Scientist: I have a nanobody designed against a DUF4286 domain-containing protein from Flavobacteriales.

Target: MIYYNVTINIDQTVEQTWLSWMQNKHIAEVLATGLFQQARMVKIKTDQADGSTSYAVQYTADSMDDLDQYYREHAPRLREEGLQLFGDKMLAFRTELEHISDHYPQK

Starting nanobody: QVQLVESGGGLVRTGGSLRLSCAASGSVSGDYIAKWYRQAPGLQREWIATILDDGYANYASSVEGRFTGSRENEETVYLYLNNLEPEDTAVYYCEVWFLAEGKDYWGQGTQVTVSS

Co-folded model of the target and the binder:
């Protein structure tokens, strides 16, 4: 299990439009590739001095092979969408995470 | 049913100007993202401008400084084409994505021809 984690820092002047676009269009387009099982979007609650806000979207892939296929066949187009809309007001950082374990409270 | 109609294309001399418009017909409400594209004969469709619902605009480097996008009312998006060159000859398209509906609409295009 691999998590493709995209951390986005978004300028406050475009934040609400970007949120709507992410939730109503872009995440669905990424999932429509068939290479991810699900996506989770979260807000990073740390305040930024410049008034920007950070979010993370974590896409779950079965394997690195599926993620590598996403990079080859889909990522350039899908990344270009955000660049065309938001330019330098959106900064993205990408990390690949391998699942190790989940832990739950004891009964 | 929403339909987008581009207009304002035509024949113009090098150095001339045109104003393209993209208007929605039908019952659509809410904020939207508008994009302008162009396609010259034998080439792939090229993105040239985006206008967000708050008025922020972003441009391809090939047109930055010469083209200006604007929203003058809720129903119409404009693209001002200045200092036109023969290389700007293309069919120009608008795409509109309505935030609340989550749905894309495309126009049928308007021809711009720049003569030397």
């Amino acid at each position: 299990m691999i998590y493709y984690n995209v951390t986005i820092n978004i300028d406050q002047t475009v934040e609400q439009t970007w949120l709507s676009w992410m939730q109503n269009k872009h995440i669905a387009e990424v999932l429509a590739t068939g290479l991810f099982q699900q996506a989770r979007m979260v807000k990073i609650k740390t305040d930024q001095a410049d008034g920007s806000t950070s979010y993370a979207v974590q896409y779950t892939a079965d394997s690195m092979d599926d993620l590598d296929q996403y990079y080859r066949e889909h990522a350039p187009r899908l990344r270009e969408e955000g660049l065309q809309l938001f330019g330098d007001k959106m900064l993205a950082f990408r990390t690949e995470l391998e699942h190790i374990s989940d832990h739950y409270p004891q009964k | 049913q929403v339909q987008l109609v581009e207009s304002g294309g035509g024949l113009v001399r090098t150095g001339g100007s045109l104003r393209l418009s993209c208007a929605a017909s039908g019952s659509v409400s809410g904020d939207y993202i508008a994009k302008w594209y162009r396609q010259a004969p034998g080439l792939q469709r090229e993105w040239i401008a985006t206008i967000l619902d708050d008025g922020y605009a972003n441009y391809a480097s090939s047109v930055e400084g010469r083209f200006t996008g604007s929203r003058e009312n809720e129903e119409t998006v404009y693209l001002y084409l200045n200092n036109l060159e023969p290389e700007d000859t293309a069919v120009y398209y608008c795409e509109v994505w309505f935030l609340a509906e989550g749905k894309d609409y495309w126009g049928q295009g308007t021809q711009v021809t720049v003569s030397s």

How does it sit?

Colleague: Numbering each chain sequentially, the nanobody's Ile33, Leu52 and Tyr56 cover a largely nonpolar target patch of Val14, Thr17, Leu85 and Phe86. Its Lys35, Thr50 and Asn58 hydrogen-bond around target Gln84. In CDR3, Trp97 and Leu99 lie along the target's stretch from Thr17 to Lys25, and Asp104 forms a salt bridge with that lysine. All structures and outcomes here are computed, with no experimental confirmation.

Scientist: How's binding affected by W97F?

Colleague: Positively, in the prediction, so this becomes the current lead. The tryptophan touches target Trp21, Asn24 and Lys25. Phenylalanine keeps only Lys25, but binder Leu99 now reaches target Trp21. The smaller ring may let CDR3 settle better against the helix.

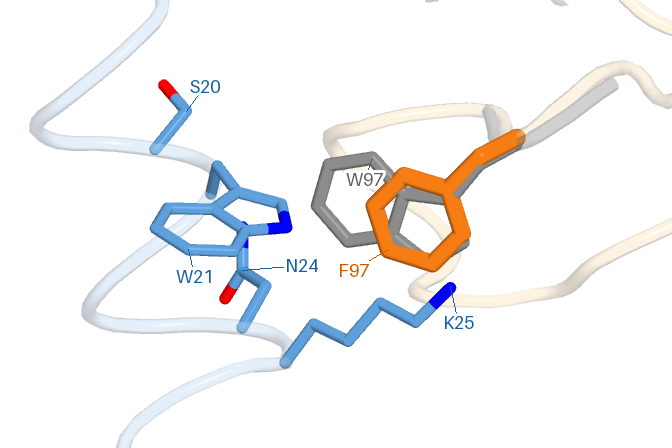
W97F near target Trp21, Asn24 and Lys25, with the old side chain gray, the new one orange and target residues blue. Here and below, any dashes link polar atoms that lie close in one sampled model; the text follows the consensus of the predictions, so the two can differ.

Scientist: Is Y56W likely to be harmful to binding?

Colleague: Yes, likely harmful in this design. In CDR2, Tyr56 rests against target Val14, Phe86 and Lys89 and hydrogen-bonds to the Phe86 backbone. Tryptophan gives up that bond and Val14, while binder Leu52 loses target Thr17. Those losses seem to outweigh a new contact between binder Phe97 and target Trp21.

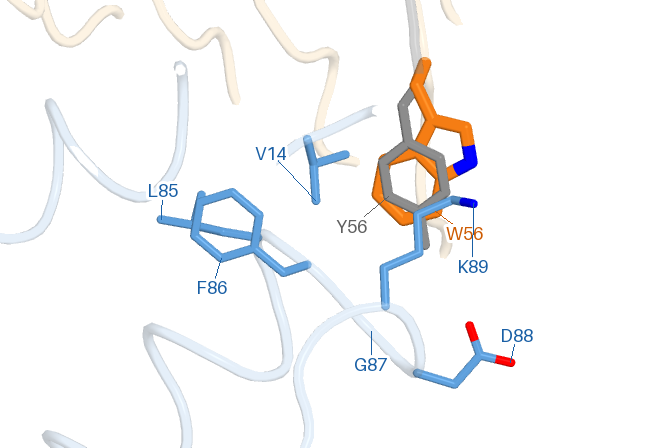
Y56W beside target Val14, Phe86 and Lys89.

Scientist: Is L99P expected to be affinity-enhancing or affinity-reducing?

Colleague: Expected to be strongly reducing. Leu99 lies against target Ser20 and Trp21, and its backbone hydrogen-bonds to target Asn24. The proline design has no reliable placement, so I can only infer that proline's rigid ring and missing amide hydrogen disrupt this arrangement.

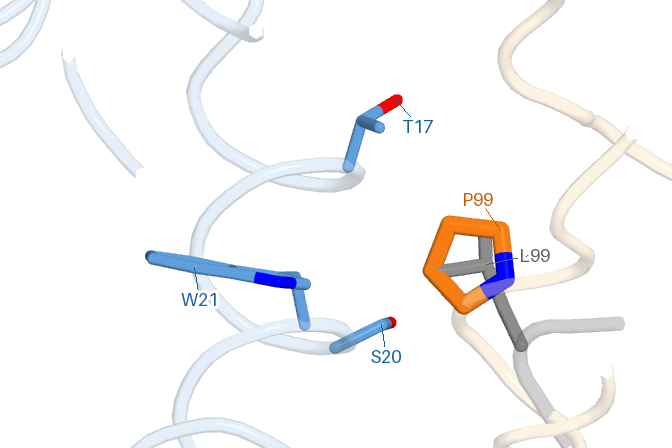
L99P with target Thr17, Ser20 and Trp21.

Scientist: True or false: Y56F/D104T would cost the binder some of its binding.

Colleague: True, binding is predicted to drop. Phe56 keeps the tyrosine's packing but lacks the hydroxyl that bonds to target Phe86. Thr104 only grazes target Lys25, where aspartate makes a salt bridge. Either missing polar interaction could be responsible.

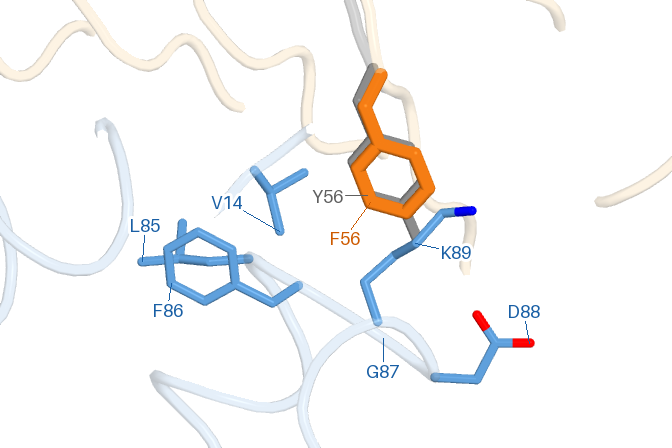
Y56F against target Val14, Phe86 and Lys89.

Scientist: How's binding affected by Y56V/L99I?

Colleague: Very negatively, by prediction, and no trustworthy bound arrangement emerges. Valine removes the ring that spans target Val14, Phe86 and Lys89, while isoleucine reshapes the side chain facing target Trp21. This pair alone can't apportion the damage.

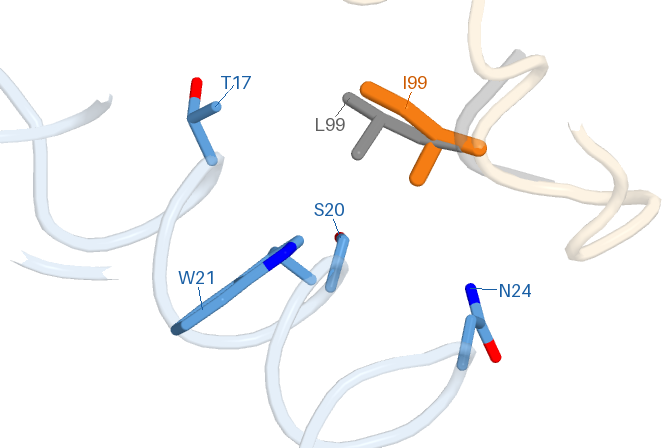
L99I near target Thr17, Ser20, Trp21 and Asn24.

Scientist: Is L99I alone likely to be harmful?

Colleague: Yes, likely harmful. Ile99 keeps target Ser20 and the backbone bond to Asn24 but misses Trp21, perhaps because it branches closer to the backbone. The setback is smaller than the pair's, suggesting that Y56V adds harm there.

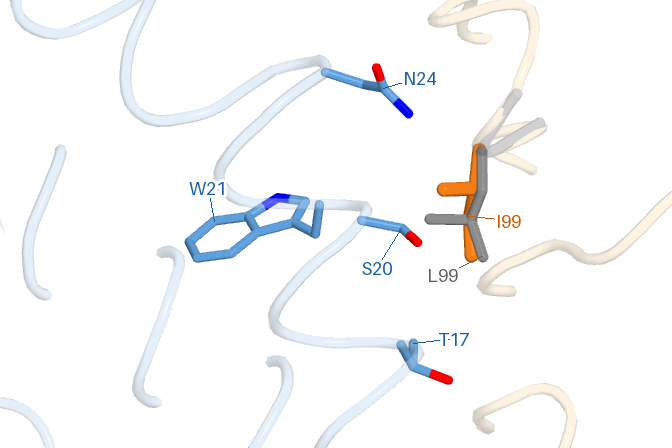
L99I beside target Ser20, Trp21 and Asn24.

Scientist: Would you expect I33V/D104Y to enhance or reduce affinity?

Colleague: I'd expect a large reduction. In the current lead, Ile33 of CDR1 contacts target Thr17, Trp21 and Leu85, and Asp104 pairs with target Lys25. Valine is shorter and tyrosine uncharged, so both sites could suffer, but the modelled complex is too uncertain to say.

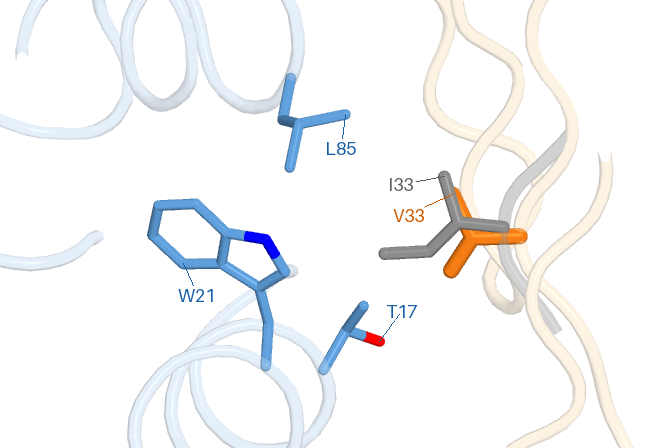
I33V laid onto the earlier design's pose, with target Thr17, Trp21 and Leu85.

Scientist: True or false: D53P would cost some binding.

Colleague: False; it gains predicted binding and joins W97F in the current lead. This CDR2 position loses its hydrogen bond to target Thr17 but still packs there, and binder Leu99 picks up Thr17 too. Proline may hold the loop in a shape that suits the helix.

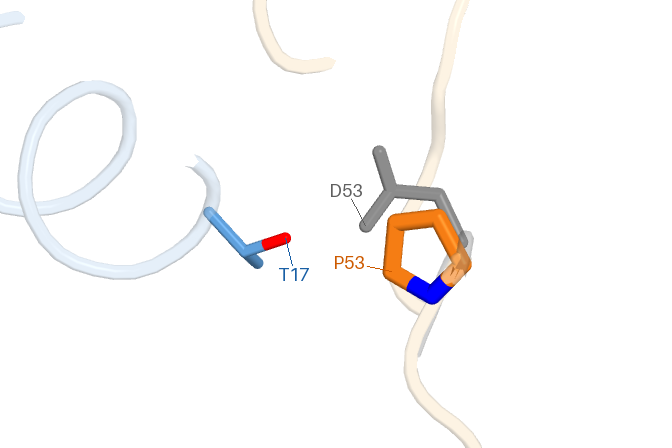
D53P next to target Thr17.

Scientist: What does Y56F/D104G do to binding?

Colleague: It's predicted to weaken it. Phe56 again lacks the bond to the target's Phe86 backbone, Gly104 has no side chain to pair with target Lys25, and binder Leu99 slips off target Thr17. The two mutations' effects can't be separated.

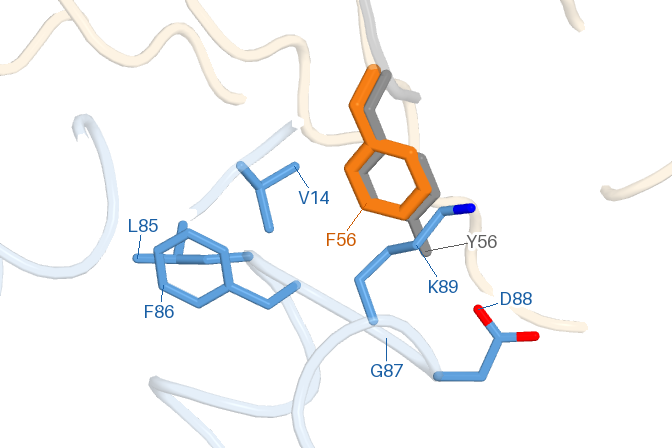
Y56F with target Val14, Phe86 and Lys89.

Scientist: Is P53T likely to hurt binding?

Colleague: Yes, it likely does. Pro53 sits against target Thr17, whereas threonine makes no consistent target contact. Proline thus fares better than both aspartate and threonine, suggesting that shape matters more here than hydrogen bonding.

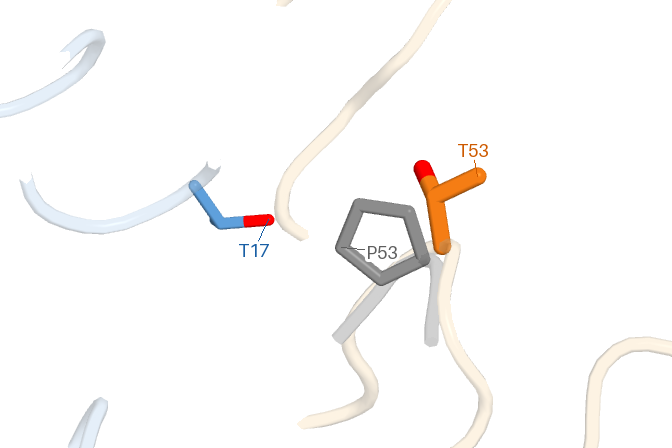
P53T next to target Thr17.

Scientist: Is N58I expected to raise or lower affinity?

Colleague: Expected to lower it. Asn58 in CDR2 hydrogen-bonds to the backbone of target Leu83 and Gln84. Isoleucine can only pack, against Gln84 and Leu85, and binder Tyr56 loses its hold on target Val14 and Phe86, hydrogen bond included. The asparagine probably anchors this part of CDR2.

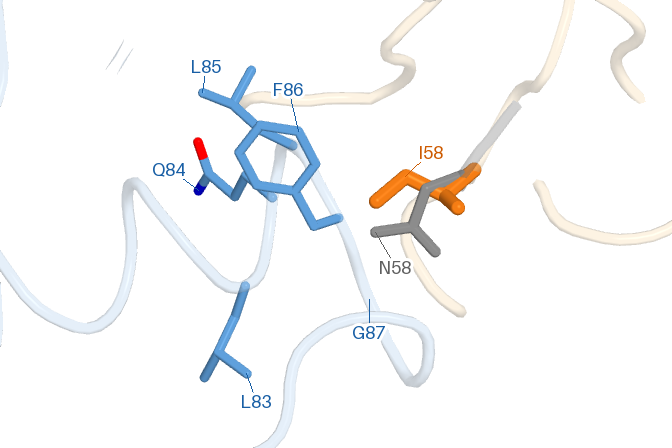
N58I along target Leu83 to Gly87.

Scientist: True or false: E95R would give up some binding.

Colleague: True, the prediction shows a loss. Glu95 in CDR3 only brushes target Lys25, but their charges are complementary. Arginine puts a positive charge close to that lysine and presumably repels it.

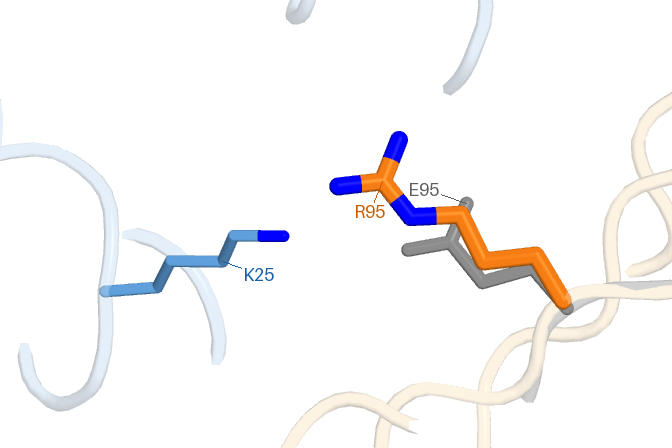
E95R near target Lys25.

Scientist: How's binding affected by L52I?

Colleague: Negatively, as modelled. Leu52 in CDR2 touches target Val14 and Phe86, and isoleucine keeps Val14 but trades Phe86 for Thr17. The aromatic ring is plausibly the better partner for a nonpolar side chain.

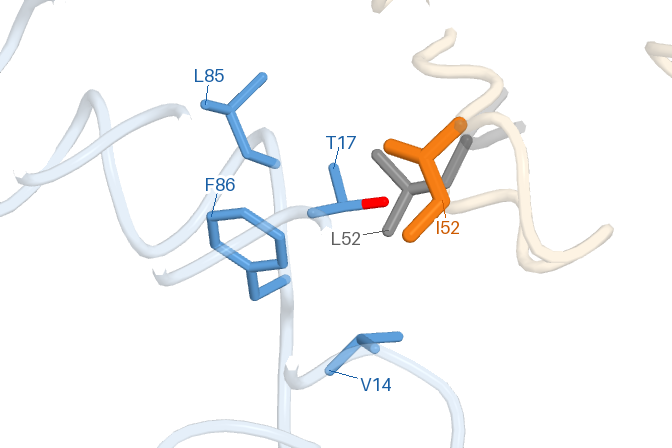
L52I among target Val14, Thr17, Leu85 and Phe86.

Scientist: Is D54W likely to be harmful?

Colleague: Yes, likely very harmful. Asp54 in CDR2 skims target Thr13, Val14 and Thr17. Tryptophan may be too bulky there, but the design can't be placed with confidence, so no contacts confirm that.

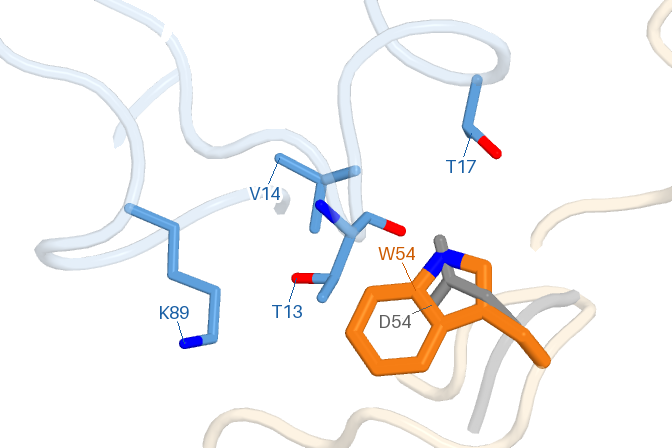
D54W with target Thr13, Val14, Thr17 and Lys89.

Scientist: Is D54N/Y56W expected to be affinity-enhancing or affinity-reducing?

Colleague: Expected to be enhancing, and both mutations enter the current lead. Asn54 turns a glancing contact into a hydrogen bond with the target's Thr13 backbone. Trp56 keeps packing against target Phe86 and Lys89 but loses Val14 and the Phe86 backbone bond, while binder Phe97 gains target Trp21. Since Y56W alone fares worse in the earlier lead, Asn54 may compensate, but it isn't tested alone, and Pro53 is now present too.

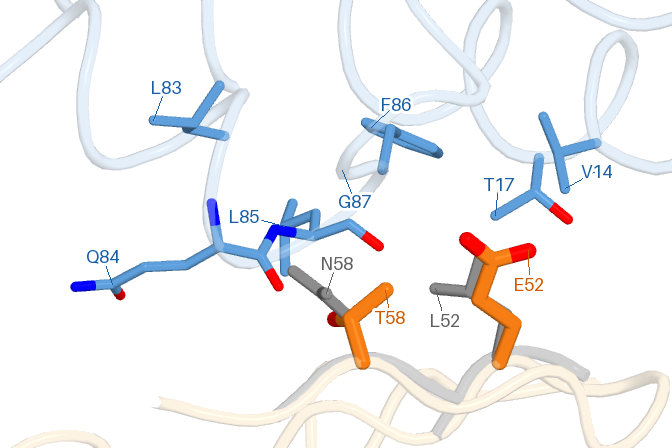
Scientist: Correction on the order: the mutation pair to weigh before that one is L52E/N58T.

Colleague: Against the W97F/D53P lead, L52E/N58T is predicted to lose a great deal of binding and isn't kept. It has no dependable placement. Glutamate would put a charge against nonpolar target Val14 and Phe86, and threonine may fall short of the target's Leu83 and Gln84 backbone. Either could explain the loss, so the lead passes directly to the D54N/Y56W design.

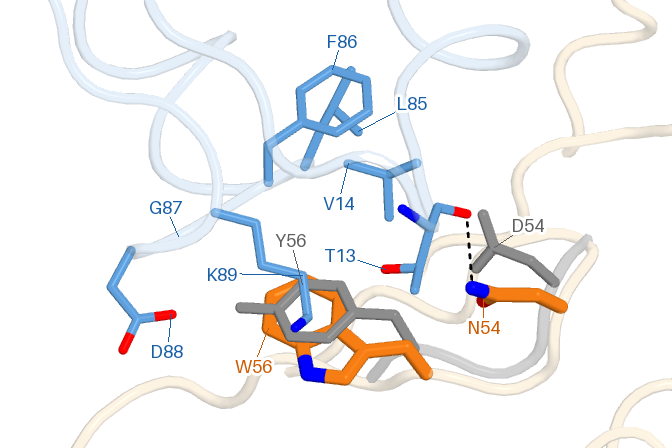
D54N/Y56W beside target Thr13, Val14, Phe86 and Lys89.

Scientist: Which design is best overall?

Colleague: The one carrying D53P/D54N/Y56W/W97F, which has a confidently modelled interface and is predicted to bind far better than the start.

Final nanobody: QVQLVESGGGLVRTGGSLRLSCAASGSVSGDYIAKWYRQAPGLQREWIATILPNGWANYASSVEGRFTGSRENEETVYLYLNNLEPEDTAVYYCEVFFLAEGKDYWGQGTQVTVSS

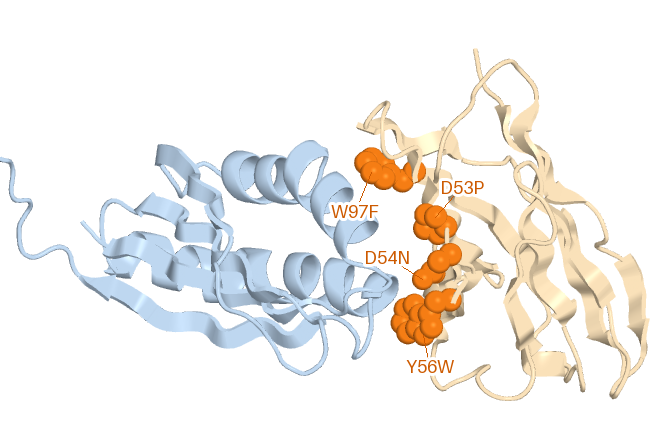
The final complex, target pale blue and binder pale orange, with side chains that differ from the start as orange spheres.

Scientist: So what does this target want from a binder?

Colleague: The predictions favor closely fitted nonpolar side chains at the center: binder Leu52 on target Val14 and Phe86, Pro53 on target Thr17, and Ile33, Phe97 and Leu99 around target Trp21. They favor an aromatic ring at binder position 56, with tryptophan coming out ahead only alongside Asn54 and Pro53.

Around that center, they favor polar partners: binder Asn54 and Asn58 for exposed target backbone, Lys35 and Thr50 for target Gln84, and acidic Glu95 and Asp104 for target Lys25. In the binder, they argue against isoleucine at 52, 58 or 99, proline at 99, tryptophan at 54 and a positive charge at 95.